An exposed β-strand beside a helix poses a mixed chemical problem: the strand offers backbone hydrogen bonds, while the surrounding side chains set nonpolar patches next to charged groups. Here that site belongs to an Lrp/AsnC family transcriptional regulator from Planctomycetota, and its partner is a 66-residue minibinder.

Target: MARSRKKKQTNPTSNGNGMSHDFHPDETDQAILQYLQHNGRMTNAELASRVGLSPPSTLERVRKLEDRGIIRGYVALLDPVSVNRGTVVLVSLTLREHGHQPLEAVKEALNSLDEVLSVWHTAGDDDFVAKIAVPDLAAYEQFVSRRLSAIPHISRIRSTIVLSTCKDSTELTLDGPSD

Starting binder: SPLATIIVPKPENALGVVRVLTKYRVPVVTIDKDLDTGIVTIVVEVLKDERRRRLSEREVAEVLAQ

Folding the sequences together gives this model.
């Protein structure tokens, strides 16, 4: 990824106005997205070679995709076991009370917890589902008893221990150009 | 796999139970905490008979009774 003046704060330029829905990625933009989804460290020169453009033209397209928020950012993906976060747990939460304030209070509390990797507000019997990574099951129990149980409005916490992660992809399938 | 259910009536005892289960390599499947009653329910895998490396339901009960 080129590092020219791109700022981390440029996520997502969509906050400017409703103009983002007028942008239609063409075949070249789709190829750029596909290559970068697979290898975010691909150099601009290599990317340009693969999509058949000059490096300056390729960089301009990449910057546009970033400015419009189609590319949200670039991150390293870590092996959880190697960084002592190998115990993964899926947690279902049930609230005692519903309504705007209880839901927002729980969302905010969950979002503040570093051990929580994902939070979904779900339909059905559970109100929230979260994905949590911790060093081991004892650390998980301490996290639940000290942090999750302290969140107001929660009546039930059901934890399912993940035995193994069979697939964990970040790549999205891209539709063709809509022109 | 056969499952056994462990009821932990006092939530403060759940950590100790988890530590014992880990020490004896008893796989934990679910942990269900009811915050209104304080009761914790832990589901574990057990051996139906005693010919394998994992603990039977009876052996799990004996370990937890310590």

The binder's second strand pairs with target residues Ile157 to Ile161, and its first helix lies against the target helix bearing Leu137 and Glu141. All structures and outcomes here are computed predictions, assessed at the interface, rather than measurements. Each variant is compared with the parent sequence, the best design up to that point, and all mutations are in the binder.

Leu15Phe/Leu35Val changes a helix leucine touching target Ala138, Glu141 and Gln142, and a loop leucine nestled among target Ser149, Ile154, Ser155 and Ile157. Predicted affinity is lower. Phe15 keeps the same neighbours, but Val35 no longer reaches Ser149, and binder Lys33 trades its contacts with target Glu141 and Val144 for a hydrogen bond to Ser149. Either mutation could be responsible.

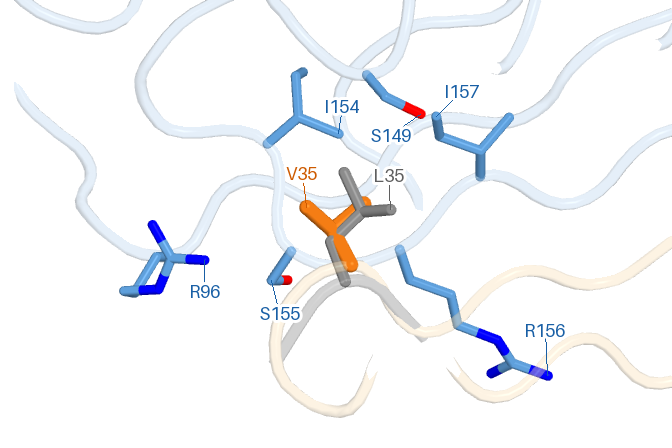
Leu35Val near target Ser149, Ile154 and Ile157, with the old side chain gray, the new one orange and target residues blue. In every panel, a dashed line is a polar contact in that particular model; only those that persist from model to model count as bonds in the text.

Val28Glu/Leu35Met alters the same loop leucine and a valine resting against target Leu137 and Ile161. The pair is predicted to impair binding severely. No reliable bound arrangement emerges, though placing a charge against two nonpolar residues is a plausible cost.

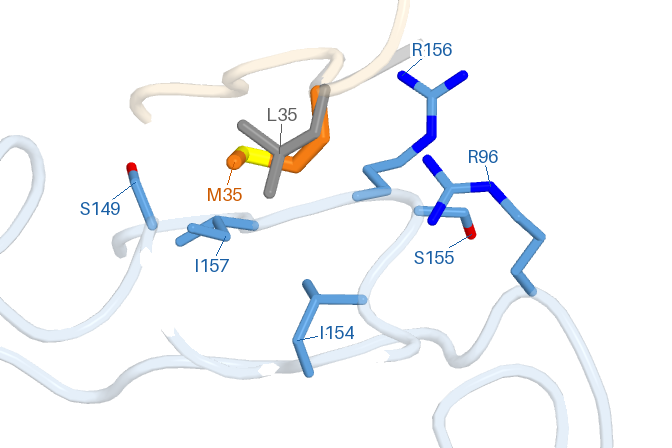
Leu35Met beside target Ser149, Ile154 and Ile157.

Leu15Asn/Val28Ser puts small polar groups at the positions facing target Ala138 and Leu137, respectively. This variant is expected to be a much weaker binder. Its placement on the target is uncertain; losing two hydrophobic contacts at once may be the cause.

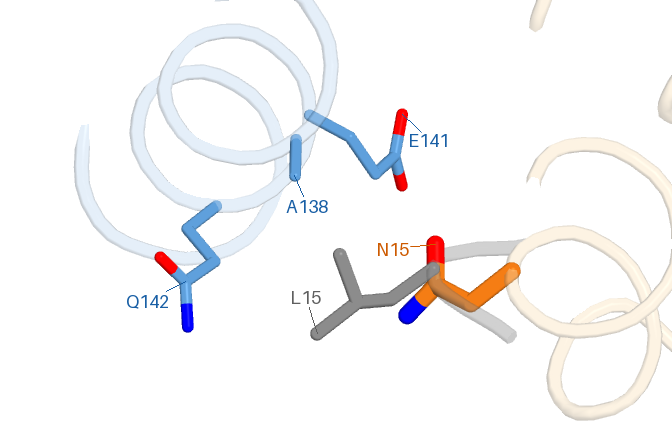
Leu15Asn, overlaid on the parent's pose, with target Ala138, Glu141 and Gln142.

Asp32Asn/Leu35Phe neutralizes a strand aspartate that forms a salt bridge with target Arg156, and enlarges the loop residue beside target Ile154. Predicted affinity is far lower. The complex cannot be modelled with confidence, so lost charge pairing and crowding by the ring remain only possibilities.

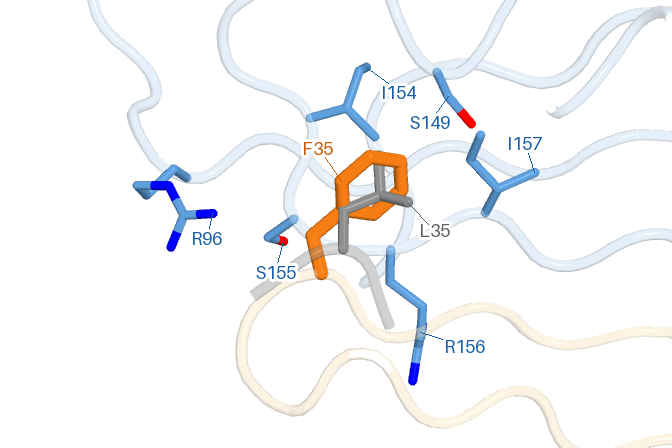
Leu35Phe with target Ser149, Ile154 and Arg156.

Ala14Val enlarges a first-helix residue that only grazes target Glu141. The mutation is predicted to improve binding and joins the parent sequence. Valine sits against Glu141, probably filling space that alanine left open, and binder Asp32 gains a salt bridge to target Arg158.

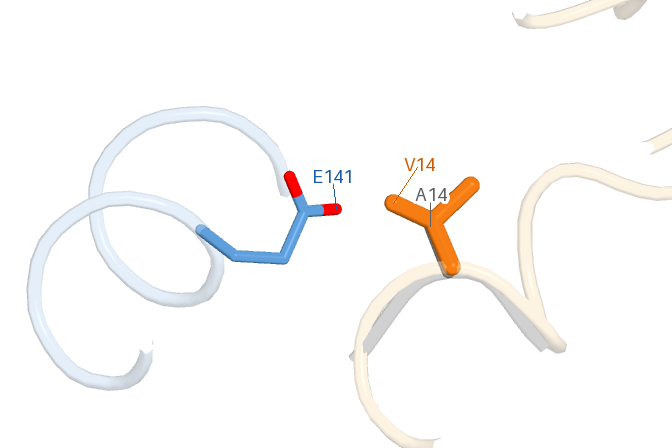
Ala14Val next to target Glu141.

Arg25Lys exchanges basic residues at a loop position with no lasting target contact. Predicted affinity is essentially unchanged, and the parent keeps arginine. Lysine also stays clear of the target. The bridge from binder Asp32 to target Arg158 disappears, which suggests that it contributes little.

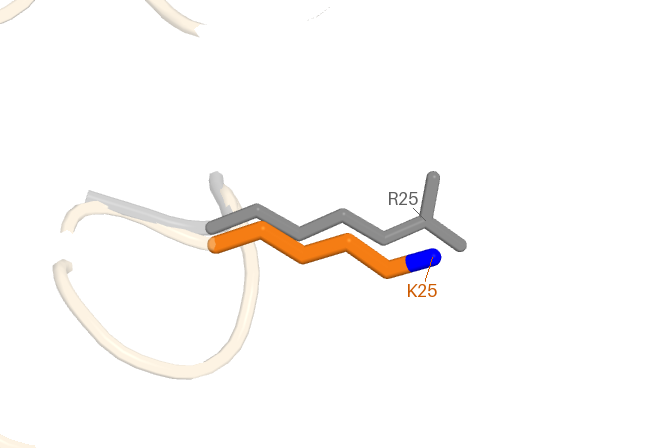
Arg25Lys, with no target residue near enough to show.

Lys33Gln replaces a strand lysine that forms a salt bridge with target Glu141 and leans on target Val144. The result is expected to be a weaker binder. Glutamine retains the backbone hydrogen bond to target Ile157 but makes neither side-chain contact, which likely explains the loss.

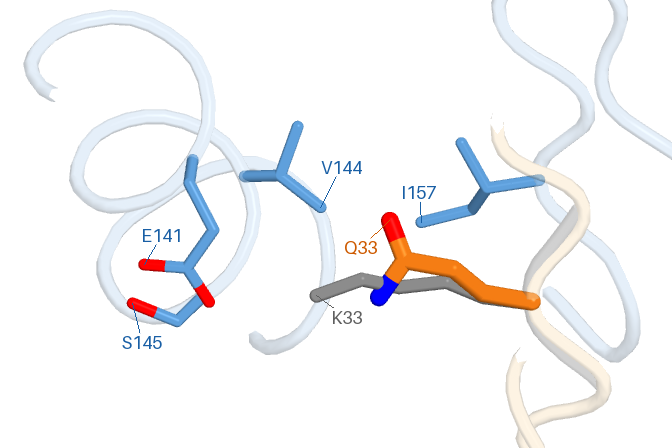
Lys33Gln facing target Glu141, Val144 and Ile157.

Leu15His/Lys33Leu changes two residues that both meet target Glu141. Predicted affinity falls sharply. His15 hydrogen-bonds to Glu141 but leaves target Ala138, while Leu33 contacts only target Ile157. The new polar bond apparently cannot offset the lost salt bridge and nonpolar contacts.

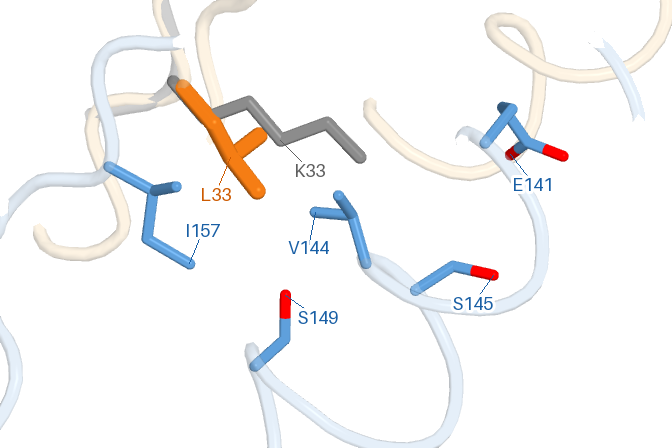
Lys33Leu among target Glu141, Val144 and Ile157.

Val18Thr/Lys33Met alters the helix valine touching target Leu137 and the lysine paired with target Glu141. Together they are predicted to impair binding greatly. Met33 still reaches target Val144 but cannot form a salt bridge, Thr18 only brushes the surface, and binder Leu15 and Leu35 lose some contacts. The interface seems to loosen in several places.

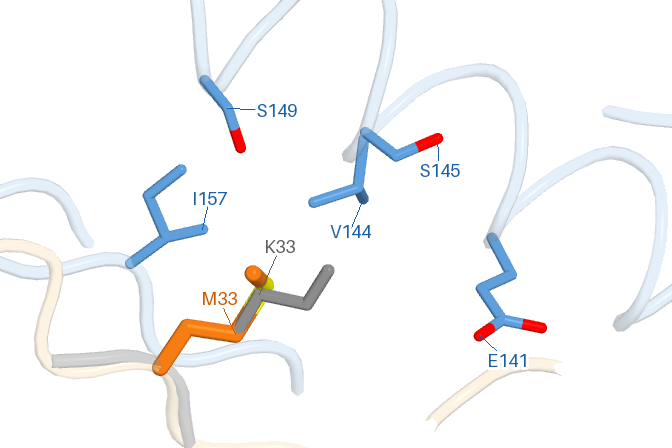
Lys33Met with target Glu141, Val144 and Ser149.

Val29Leu/Lys33His changes a strand valine that bonds to target Ile161 through its backbone, along with the lysine contacting target Glu141 and Val144. Predicted affinity is higher, and both mutations are carried forward. The backbone bonds persist, Leu29 reaches target Leu163, and His33 hydrogen-bonds to Glu141 while still touching Val144. Added nonpolar contact may supply the gain while histidine covers lysine's role, but neither mutation is tested alone.

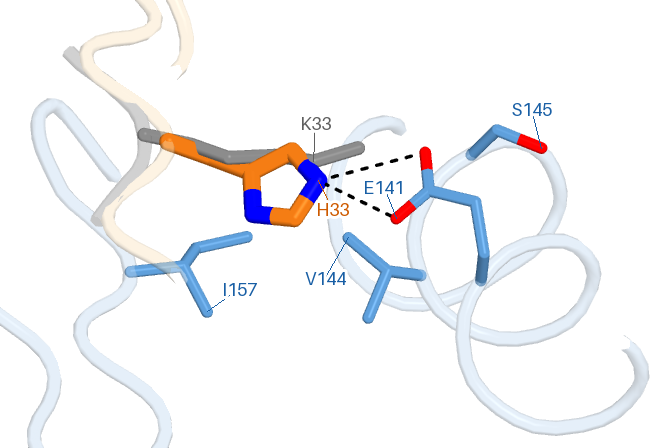
Lys33His beside target Glu141, Val144 and Ile157.

Arg19Lys affects a helix residue in glancing contact with target Ala138 and Gln142. Binding is expected to stay about the same, so the mutation is not kept. Lysine settles against Ala138, apparently too small an addition to matter.

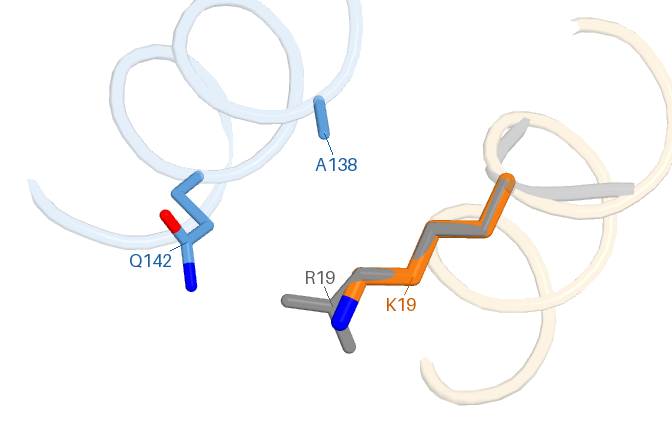
Arg19Lys near target Ala138 and Gln142.

Val18Ala/Leu35Lys trims the side chain on target Leu137 and puts a charge in the loop position beside target Ile154 and Ile157. A far weaker binder is predicted. Ala18 still touches Leu137, and Lys35 hydrogen-bonds to the backbone of target Ser149 but loses Ile157. Reduced hydrophobic burial at either position could account for this.

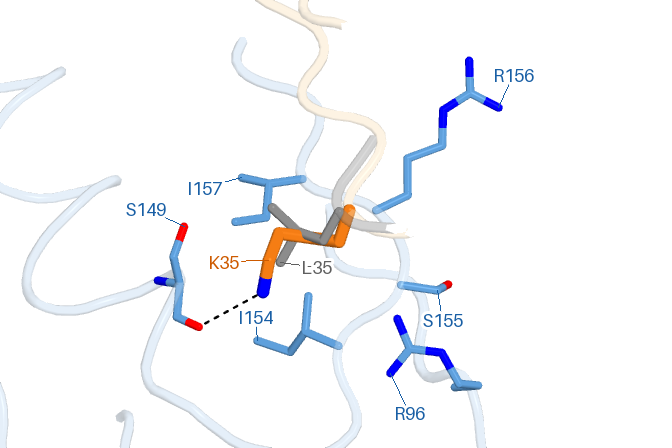
Leu35Lys among target Ser149, Ile154 and Ile157.

Thr41Ile/Lys48Glu changes a third-strand residue and a loop residue, neither in sustained contact with the target. The combination is predicted to improve binding and becomes the parent sequence. The new residues also lie off the interface, so contacts do not explain the gain.

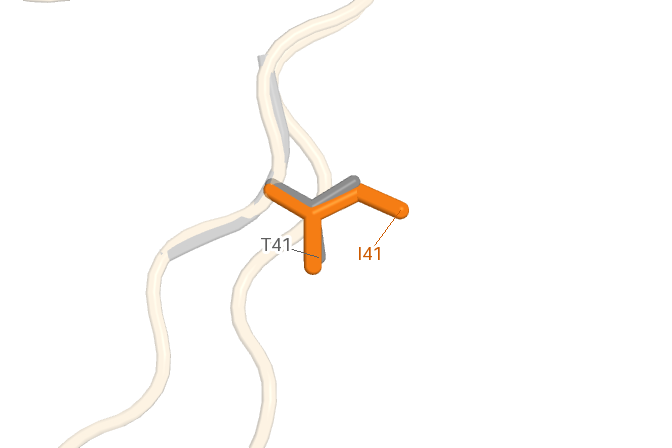
Thr41Ile, with no target residue within drawing range.

Leu35Met/Asp36Leu replaces the loop leucine beside target Ile154 and the aspartate paired with target Arg96. Predicted affinity is lower. Methionine preserves leucine's contacts, whereas Leu36 touches target Ser155 and gives up the salt bridge. That loss is a likely cause, although the more flexible methionine may contribute.

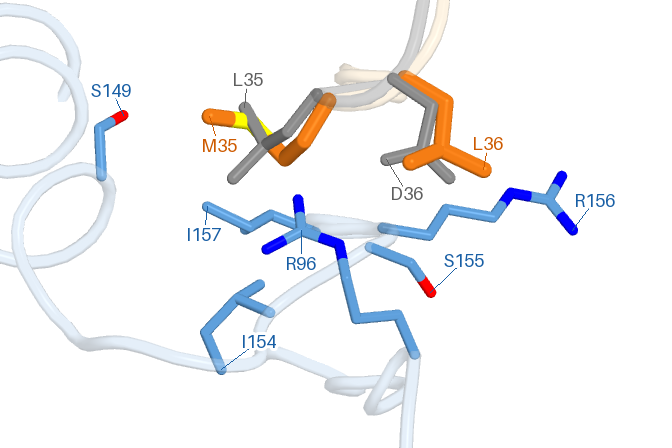
Leu35Met/Asp36Leu with target Arg96, Ile154 and Ser155.

Ile31Arg introduces a long, charged side chain where the binder's backbone bonds to target Ser159. It is predicted to impair binding. Arginine forms a salt bridge with target Glu141 and touches target Val144, but binder His33 loses both partners, and binder Leu35 shifts from target Ile154 to Arg156. The new bridge seems to displace existing interactions instead of adding to them.

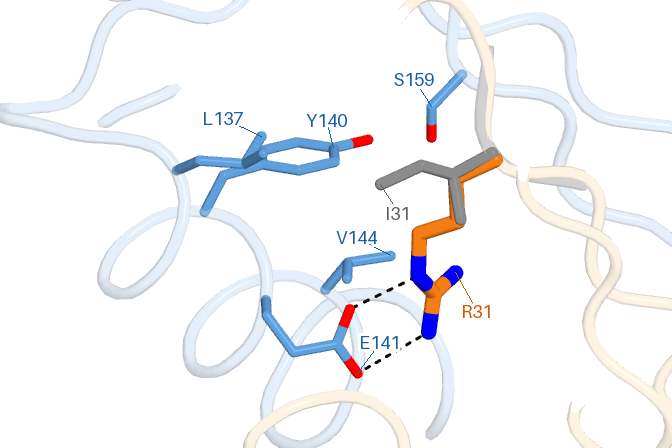
Ile31Arg near target Glu141, Val144 and Ser159.

Leu29Pro/His33Glu changes the strand residues that reach target Leu163 and Glu141, respectively. This variant is expected to be a much weaker binder. Both positions keep a backbone hydrogen bond but lose their side-chain contacts, while binder Ile31 gains contact with target Ile161. Proline may strain the strand, and glutamate probably repels Glu141.

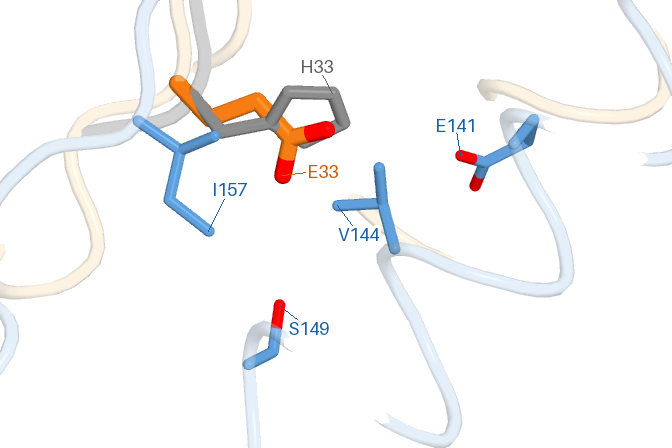
His33Glu facing target Glu141, Val144 and Ile157.

The best design overall carries Ala14Val/Val29Leu/Lys33His/Thr41Ile/Lys48Glu. Its predicted affinity is far higher than that of the starting binder, and its interface is modelled with confidence.

Final binder: SPLATIIVPKPENVLGVVRVLTKYRVPVLTIDHDLDTGIVIIVVEVLEDERRRRLSEREVAEVLAQ

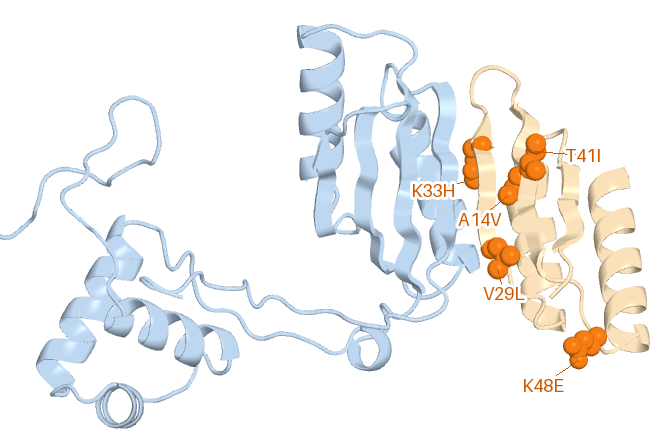
The final complex, with the target pale blue, the binder pale orange and side chains that differ from the start as orange spheres.

The predictions favor a binder whose backbone at positions 29, 31, 33 and 35 pairs with target Ile161, Ser159, Ile157 and Ser155. Around this they favor aliphatic side chains: binder Val14, Leu15, Val18 and Val28 against the target helix, Leu29 on target Leu163, and Leu35 beside target Ile154 and Ile157. Binder position 33 does best with lysine or histidine, which engage target Glu141 through a polar group while touching Val144, and aspartates at binder positions 32 and 36 complement target Arg156 and Arg96.

The predictions disfavor polar replacements at the aliphatic positions, departures from leucine at 15 or 35, proline in the pairing strand, an acid facing target Glu141, and an arginine at 31 that competes for that glutamate. Most of these preferences come from paired mutations, so the evidence is most direct at binder positions 14, 31 and 33.